The target was superoxide dismutase from Gammaproteobacteria.

Target sequence: MKIFAISYRPPGTTEAAKEPQKIPEAYRAWELYKSGVFREMHWRADGKPGVVLVLECDTVDQAHEALNSLPMVIGGTLAFDVIPVGPYDHFDRLFREEFLG

Starting nanobody, numbered sequentially: QVQLQESGGGLVQPGGSLRLSCAASGSIVSESTVGWYRQAPGKQREPVAISYRTSSPSYAEPVKGRFTISRDNAQNKVYLQMNSLKPEDTAVYYCWLSQPGRPRGSWGQGTQVTVSS

Computed backbone of the complex, before any changes:
């Protein structure tokens, strides 16, 4: 299933606490990308700090397992809102017999 | 098939120490990201300590300075030294291993740690 993960900064996070985690975070994120769990990784461009991740997992628990293995998540300087998604199906309404006819 | 077997849990008084051990088979510890998670009654499973291949371990804030994760690559084992134990450390502790290139981690069966007077 496709899962979006949108980062946010937990209260009390400082840049000093995050700095030593940046390289270890990148290595773990790379491992998760190579495993096929992290499919897309994007910086936010809406004026807020952080990332939007697209994950491919069998379950929401797998998504949490992957995210919880990140150094910054374990250390409390990064957290995620986890949003599983499915296909948008409202376009099926456009192919009902009453509209084709 | 990766198999993980934990040992070393038990009942201990507050302030005491325990050392958890995890024997791995079907995977190479030195080539993996490995760690310990815990689950207290009524709570979600949470990471406690994770050892990465290429960097220093990460620890959950409540255990920093008290718990130490380590590896024995020659014996293919992972350890968790738990010092200054508190009642809130009471949980089932699970060994966890993440192989490079695999989408899912592997879990042990868990070992109970109970901290009470």
């Amino acid at each position: 299933m496709k899962i979006f993960a949108i980062s946010y900064r937990p209260p009390g996070t400082t840049e000093a606490a995050k700095e030593p985690q940046k390289i270890p975070e990148a290595y773990r994120a790379w491992e998760l990308y190579k495993s096929g769990v992290f499919r897309e990784m994007h910086w936010r461009a809406d004026g807020k700090p952080g990332v939007v991740l697209v994950l491919e997992c069998d379950t929401v628990d797998q998504a949490h397992e992957a995210l919880n293995s990140l150094p910054m998540v374990i250390g409390g300087t990064l957290a995620f809102d986890v949003i599983p998604v499915g296909p948008y199906d409202h376009f099926d309404r456009l192919f009902r017999e009453e509209f084709l006819g | 098939q990766v198999q993980l077997q934990e040992s070393g849990g038990g009942l201990v008084q507050p302030g005491g120490s325990l050392r958890l051990s995890c024997a791995a088979s079907g995977s190479i510890v030195s080539e993996s990201t490995v760690g310990w998670y815990r689950q207290a009654p009524g709570k979600q499973r949470e990471p406690v300590a994770i050892s990465y291949r290429t960097s220093s371990p990460s620890y959950a804030e409540p255990v920093k300075g008290r718990f130490t994760i380590s590896r024995d690559n020659a014996q293919n084992k992972v350890y968790l030294q738990m010092n200054s134990l508190k009642p809130e450390d009471t949980a089932v502790y699970y060994c966890w291993l993440s192989q490079p290139g695999r989408p899912r981690g592997s879990w042990g069966q868990g070992t109970q740690v109970t901290v009470s007077s």

All structures and outcomes here were computed rather than measured, so they remain unverified predictions.

## Mutant 1

For R53→H + S55→D + R104→L, we expected far weaker binding than the starting design's. The model found no reliable binding position. In the parent, S55 in CDR2 had rested against the target's P24, and R104 in CDR3 had formed a salt bridge with target D58. Leucine cannot pair with an acid, which may have contributed.

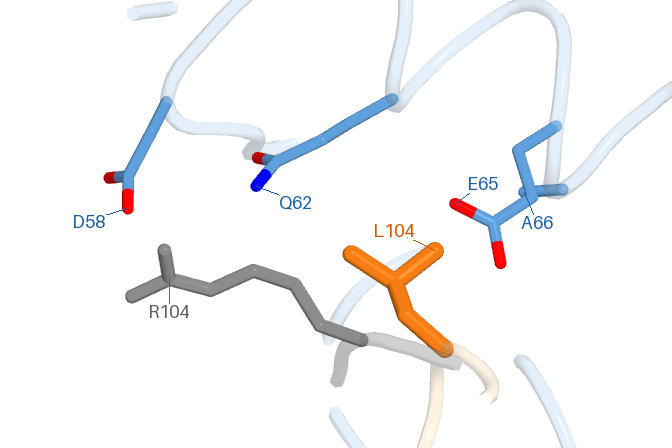
R104→L near target D58, Q62 and E65, with the old side chain gray, the new one orange and target residues blue. Each close-up shows one of several predicted models, with close polar atoms joined by dashes; the description keeps to bonds found in a majority of the models.

## Mutant 2

Under T54→I + R102→K, the interface was predicted to become stronger. Binder T54 had only grazed the target's Y27, whereas isoleucine packed against it. Position 102 brushed target S35 either way. A greasier side chain on the aromatic ring was the likelier explanation, though neither edit was tested alone. This became the parent.

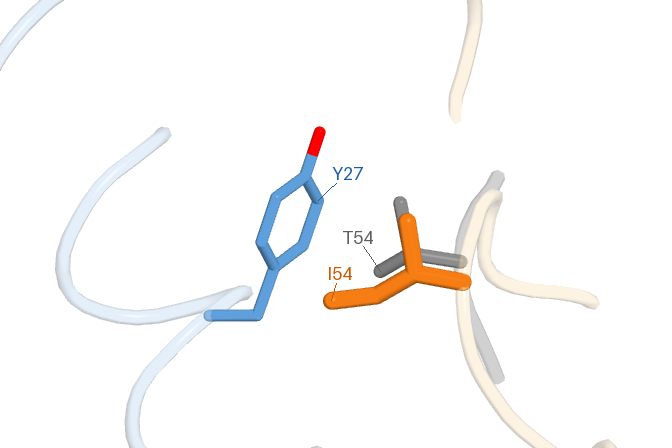
T54→I beside target Y27.

## Mutant 3

T33→E + I54→K + W96→T was set against the parent, and its predicted binding was far inferior. It could not be placed confidently. T33 in CDR1 had hydrogen-bonded to target E31, so glutamate probably put like charges together. The mutant also gave up the tryptophan that had hydrogen-bonded to target E65 and leaned on S69.

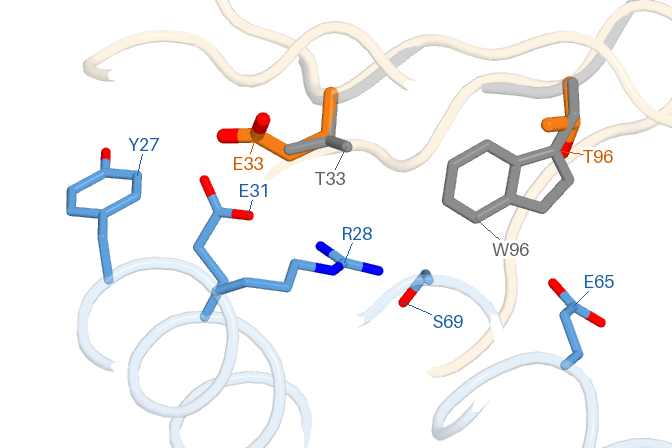
T33→E and W96→T laid onto the parent's pose, near target R28, E31, E65 and S69.

## Mutant 4

Y52→N + R53→Y + S55→M + G101→Y was evaluated, and the computed call was strongly unfavorable. No dependable complex emerged. Binder Y52 had packed against the target's R28 and P71 while hydrogen-bonding to the backbone of S69. Asparagine was probably too small to do all that, but any of the edits could have contributed.

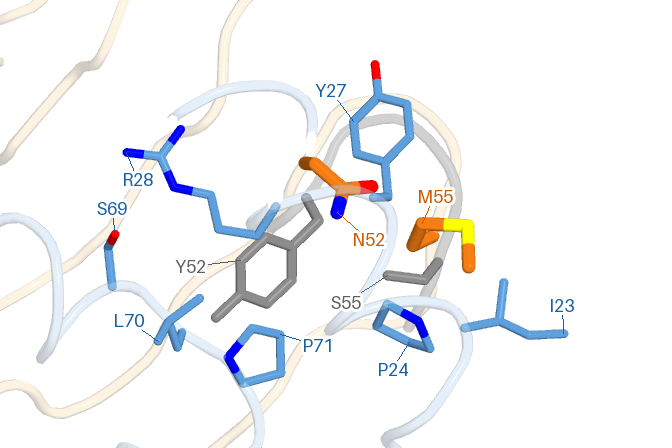
Y52→N and S55→M near target P24, R28, S69 and P71.

## Mutant 5

Taken together, I50→H + I54→W + S58→M appeared to disfavor binding in the model. Binder H50 still met target S69 and I74, W54 still met Y27, and M58 added Q21 to that position's contacts with P71 and I74. The contacts did not explain the decline, though polar histidine may have suited the target's I74 poorly.

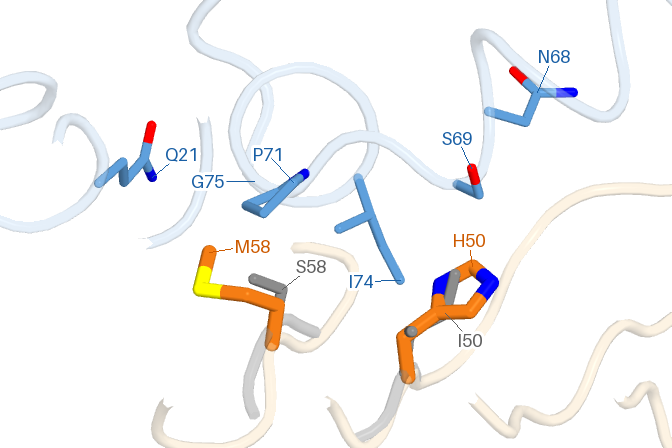
S58→M and I50→H near target Q21, S69, P71 and I74.

## Mutant 6

R53→H + Y59→T + P103→Y + G105→Y was predicted to be sharply affinity-lowering. Its placement on the target was uncertain. In the parent, the backbones of P103 and G105 had hydrogen-bonded to target Q62 and E65, and bulky rings may have disrupted that close approach. The edits also replaced R53, which had hydrogen-bonded to target Y27.

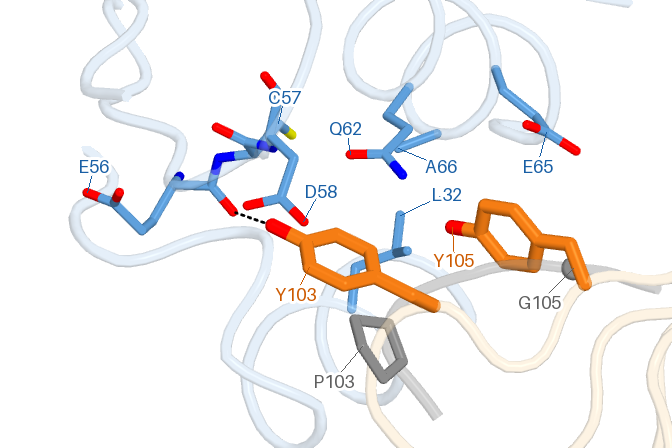
P103→Y and G105→Y near target D58, Q62 and E65.

## Mutant 7

For T33→N + R53→S + Q99→E + P100→I, we expected stronger binding than the parent's. Binder I100 packed against target E31, where proline had made no lasting contact. N33 kept the hydrogen bond to E31, while E99 had no steady partner.

There were costs: binder positions 33 and 98 lost their contacts with target R28, and 53 lost its bond to Y27. The new packing may have outweighed these, but the cause was unclear. All four edits were carried forward.

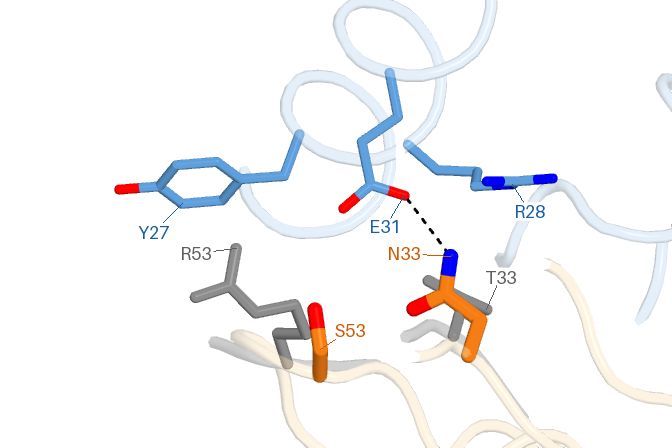
T33→N and R53→S near target Y27, R28 and E31.

## Mutant 8

Under I54→L + R104→N, the modelled interface became weaker. Leucine kept the packing on target Y27 and also reached E31. Neutral asparagine still touched target Q62 but lost the salt bridge to D58, a plausible cause of the decline. Binder I100 and P103 also lost their respective contacts with target E31 and Q62.

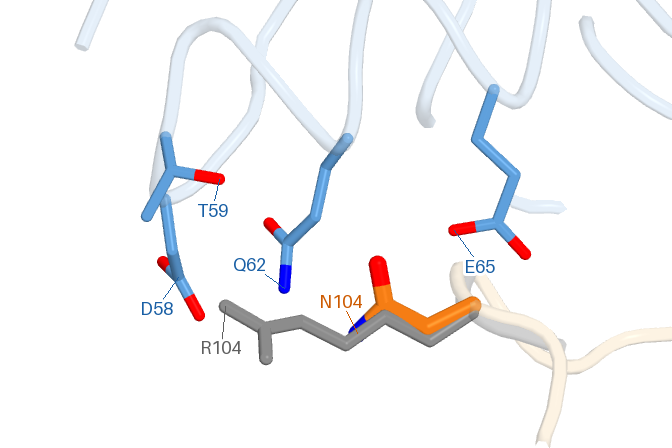
R104→N near target D58 and Q62.

## Mutant 9

Compared with the parent, N33→T + S53→R + K102→R + G105→S showed inferior predicted binding. Yet binder T33 regained target R28, R53 formed a salt bridge with E31 and a hydrogen bond with Y27, and R102 and S105 bonded to S35 and E65, respectively. Binder P103 and R104 lost their hold on target Q62, but the contacts gave no clear explanation. Extra polar bonds did not guarantee a better design.

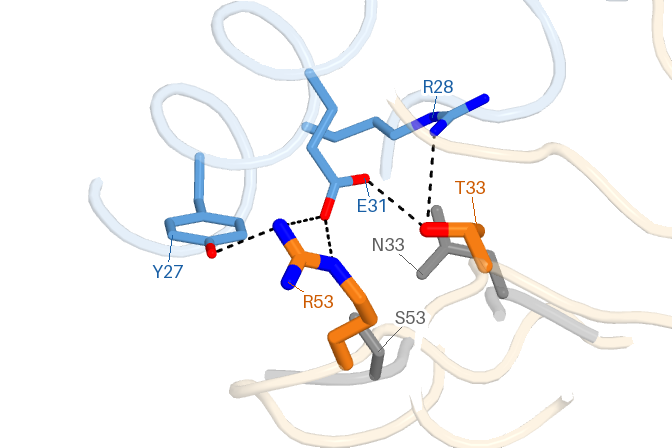
N33→T and S53→R near target Y27, R28 and E31.

## Mutant 10

For I50→N + Y52→I + I54→F, the computed verdict was unfavorable. Binder I52 still packed on target R28 and P71 but could not make tyrosine's hydrogen bond to the S69 backbone, which N50 now supplied instead. F54 lost steady contact with target Y27, and several CDR3 contacts disappeared. Despite new bonds elsewhere, the original side chains seemed the better fit.

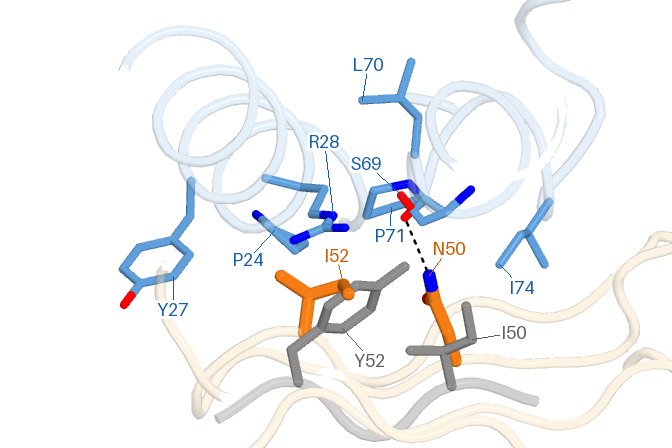
Y52→I and I50→N near target R28, S69, P71 and I74.

## Mutant 11

As a set, S32→N + S58→G + G105→S appeared to favor binding in the model. Binder S105 hydrogen-bonded to target E65, as the glycine backbone had. Framework Y37 also engaged E65, and binder S98 recovered its bond to target R28. G58 gave up most of serine's packing on target P71 and I74, N32 made no steady contact, and CDR3 lost its Q62 contacts.

Mutant 9 had shown similar gains with G105→S and still fared worse, so serine could not take the credit alone. This became the parent.

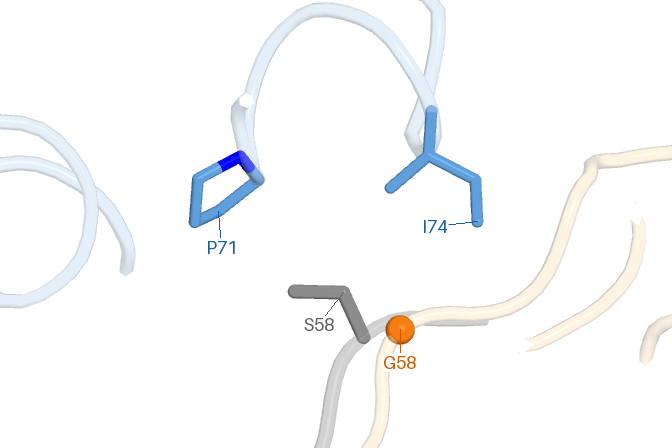
S58→G beside target P71 and I74.

## Mutant 12

N33→D + Y52→K + G58→F + Y59→F was predicted to lower affinity greatly. The model could not settle on a complex. Aspartate put an acid where N33 had bonded to target E31, echoing mutant 3. Lysine replaced the Y52 ring with a positive charge near target R28. Either could have caused repulsion.

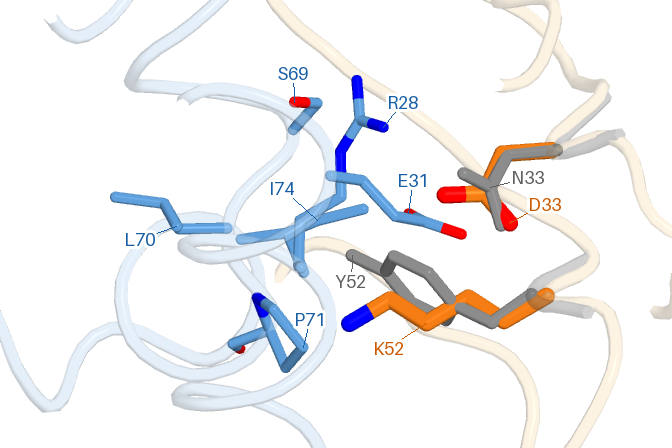
Y52→K and N33→D laid onto the parent's pose, near target R28, E31 and P71.

## Mutant 13

For I54→L + P103→Y + S105→T, we expected far weaker binding than the parent's. Locally, little looked amiss: binder L54 packed on target Y27, Y103 on V37, and T105 both bonded to and packed on E65. However, binder Y37 lost its E65 contacts and W96 its packing there, while W107 gained a bond. The larger side chains may have shifted CDR3, though that hardly explained so large a drop.

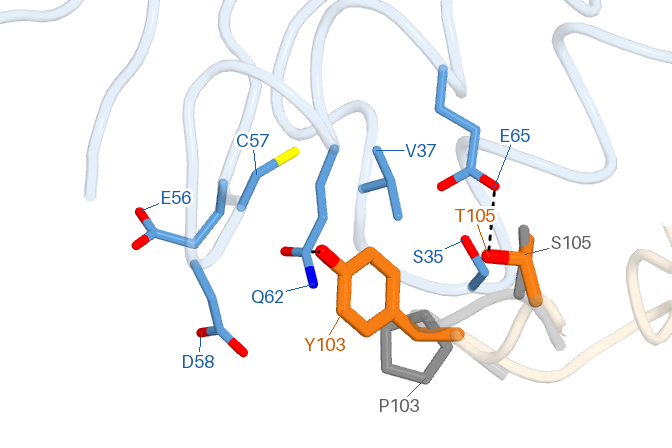
P103→Y and S105→T near target V37, Q62 and E65.

## Mutant 14

Under S53→K + I100→P + S105→R, the interface was predicted to become much weaker. No credible docking remained. In the parent, S53 and S105 had hydrogen-bonded to target E31 and E65, respectively. Positive charges might seem natural partners for those acids, but arginine was perhaps too large for position 105, where only glycine and serine had featured in improved designs.

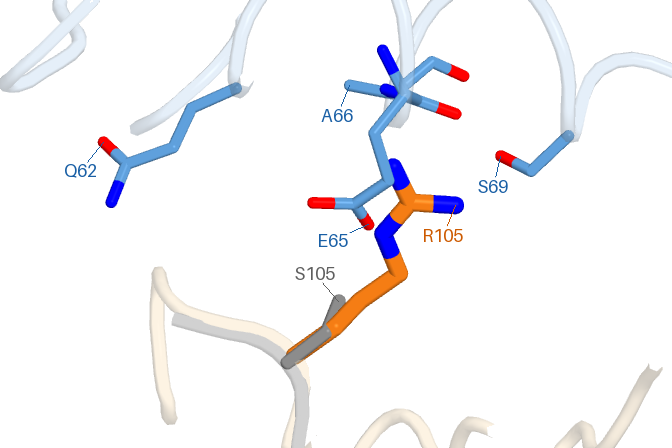
S105→R laid onto the parent's pose, near target Q62, E65 and S69.

## Mutant 15

Set against the parent, Y52→R + I54→L + S55→R had far inferior predicted binding. Its position could not be resolved with confidence. Binder Y52 again lost its ring to a positive side chain near target R28, and a long arginine replaced the serine that had sat against target P24. Repulsion and crowding were both plausible.

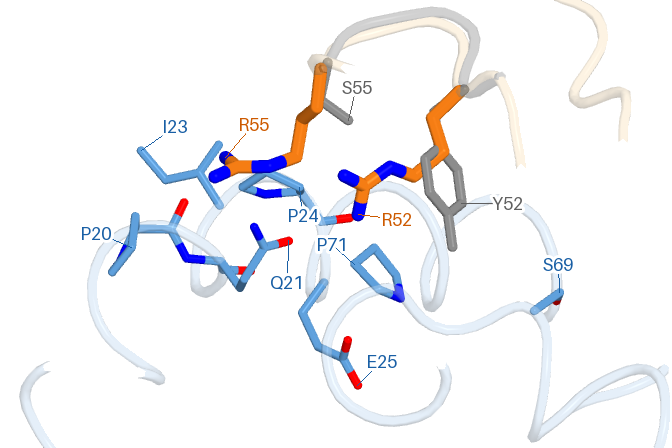
Y52→R and S55→R laid onto the parent's pose, near target P24, S69 and P71.

## Mutant 16

For N33→S + S53→R + I54→R, the computed call was neutral. Binder S33 kept the hydrogen bond to target E31, while R53 only skimmed that residue. R54 still packed on target Y27, presumably through its hydrocarbon stem. The backbones of binder G101 and K102 gained bonds to target S35, perhaps offsetting the bond lost at 53. The parent was kept.

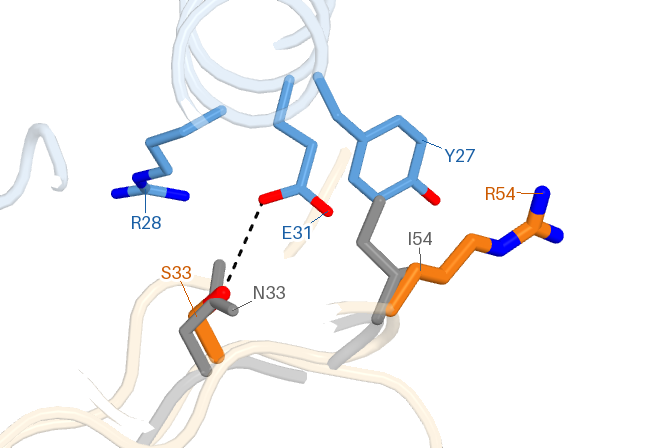
N33→S and I54→R near target Y27, R28 and E31.

## What this target wants

The best design was mutant 11, which also carried the edits of mutants 2 and 7. It was predicted to bind far better than the start, with a confidently modelled interface.

Final sequence: QVQLQESGGGLVQPGGSLRLSCAASGSIVSENNVGWYRQAPGKQREPVAISYSISSPGYAEPVKGRFTISRDNAQNKVYLQMNSLKPEDTAVYYCWLSEIGKPRSSWGQGTQVTVSS

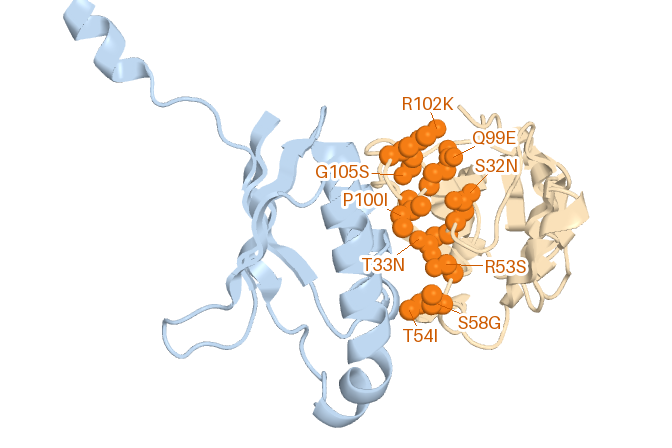
The final complex, with the target pale blue, the binder pale orange and side chains that differ from the start as orange spheres.

In CDR2, the predictions favored I50 against target S69 and I74, and Y52 spanning target R28 and P71 while bonding to the S69 backbone. They also favored a side chain that packed on target Y27 from position 54, with isoleucine the best supported, and a small S55 against target P24. Target E31 suited small, neutral hydrogen-bonding partners at binder positions 33 and 53.

In CDR3, they favored a positive R104 for target D58, S98 for target R28, and W96 with a small residue at 105 around target E65. Framework Y37 and W107 also met E65, while P47 covered target N68 and I74.

The predictions argued against acids at binder position 33, replacing Y52, removing the charge at 104, and bulk at 55, 103 or 105. Every edit came with others, so these were patterns across mutants rather than isolated effects.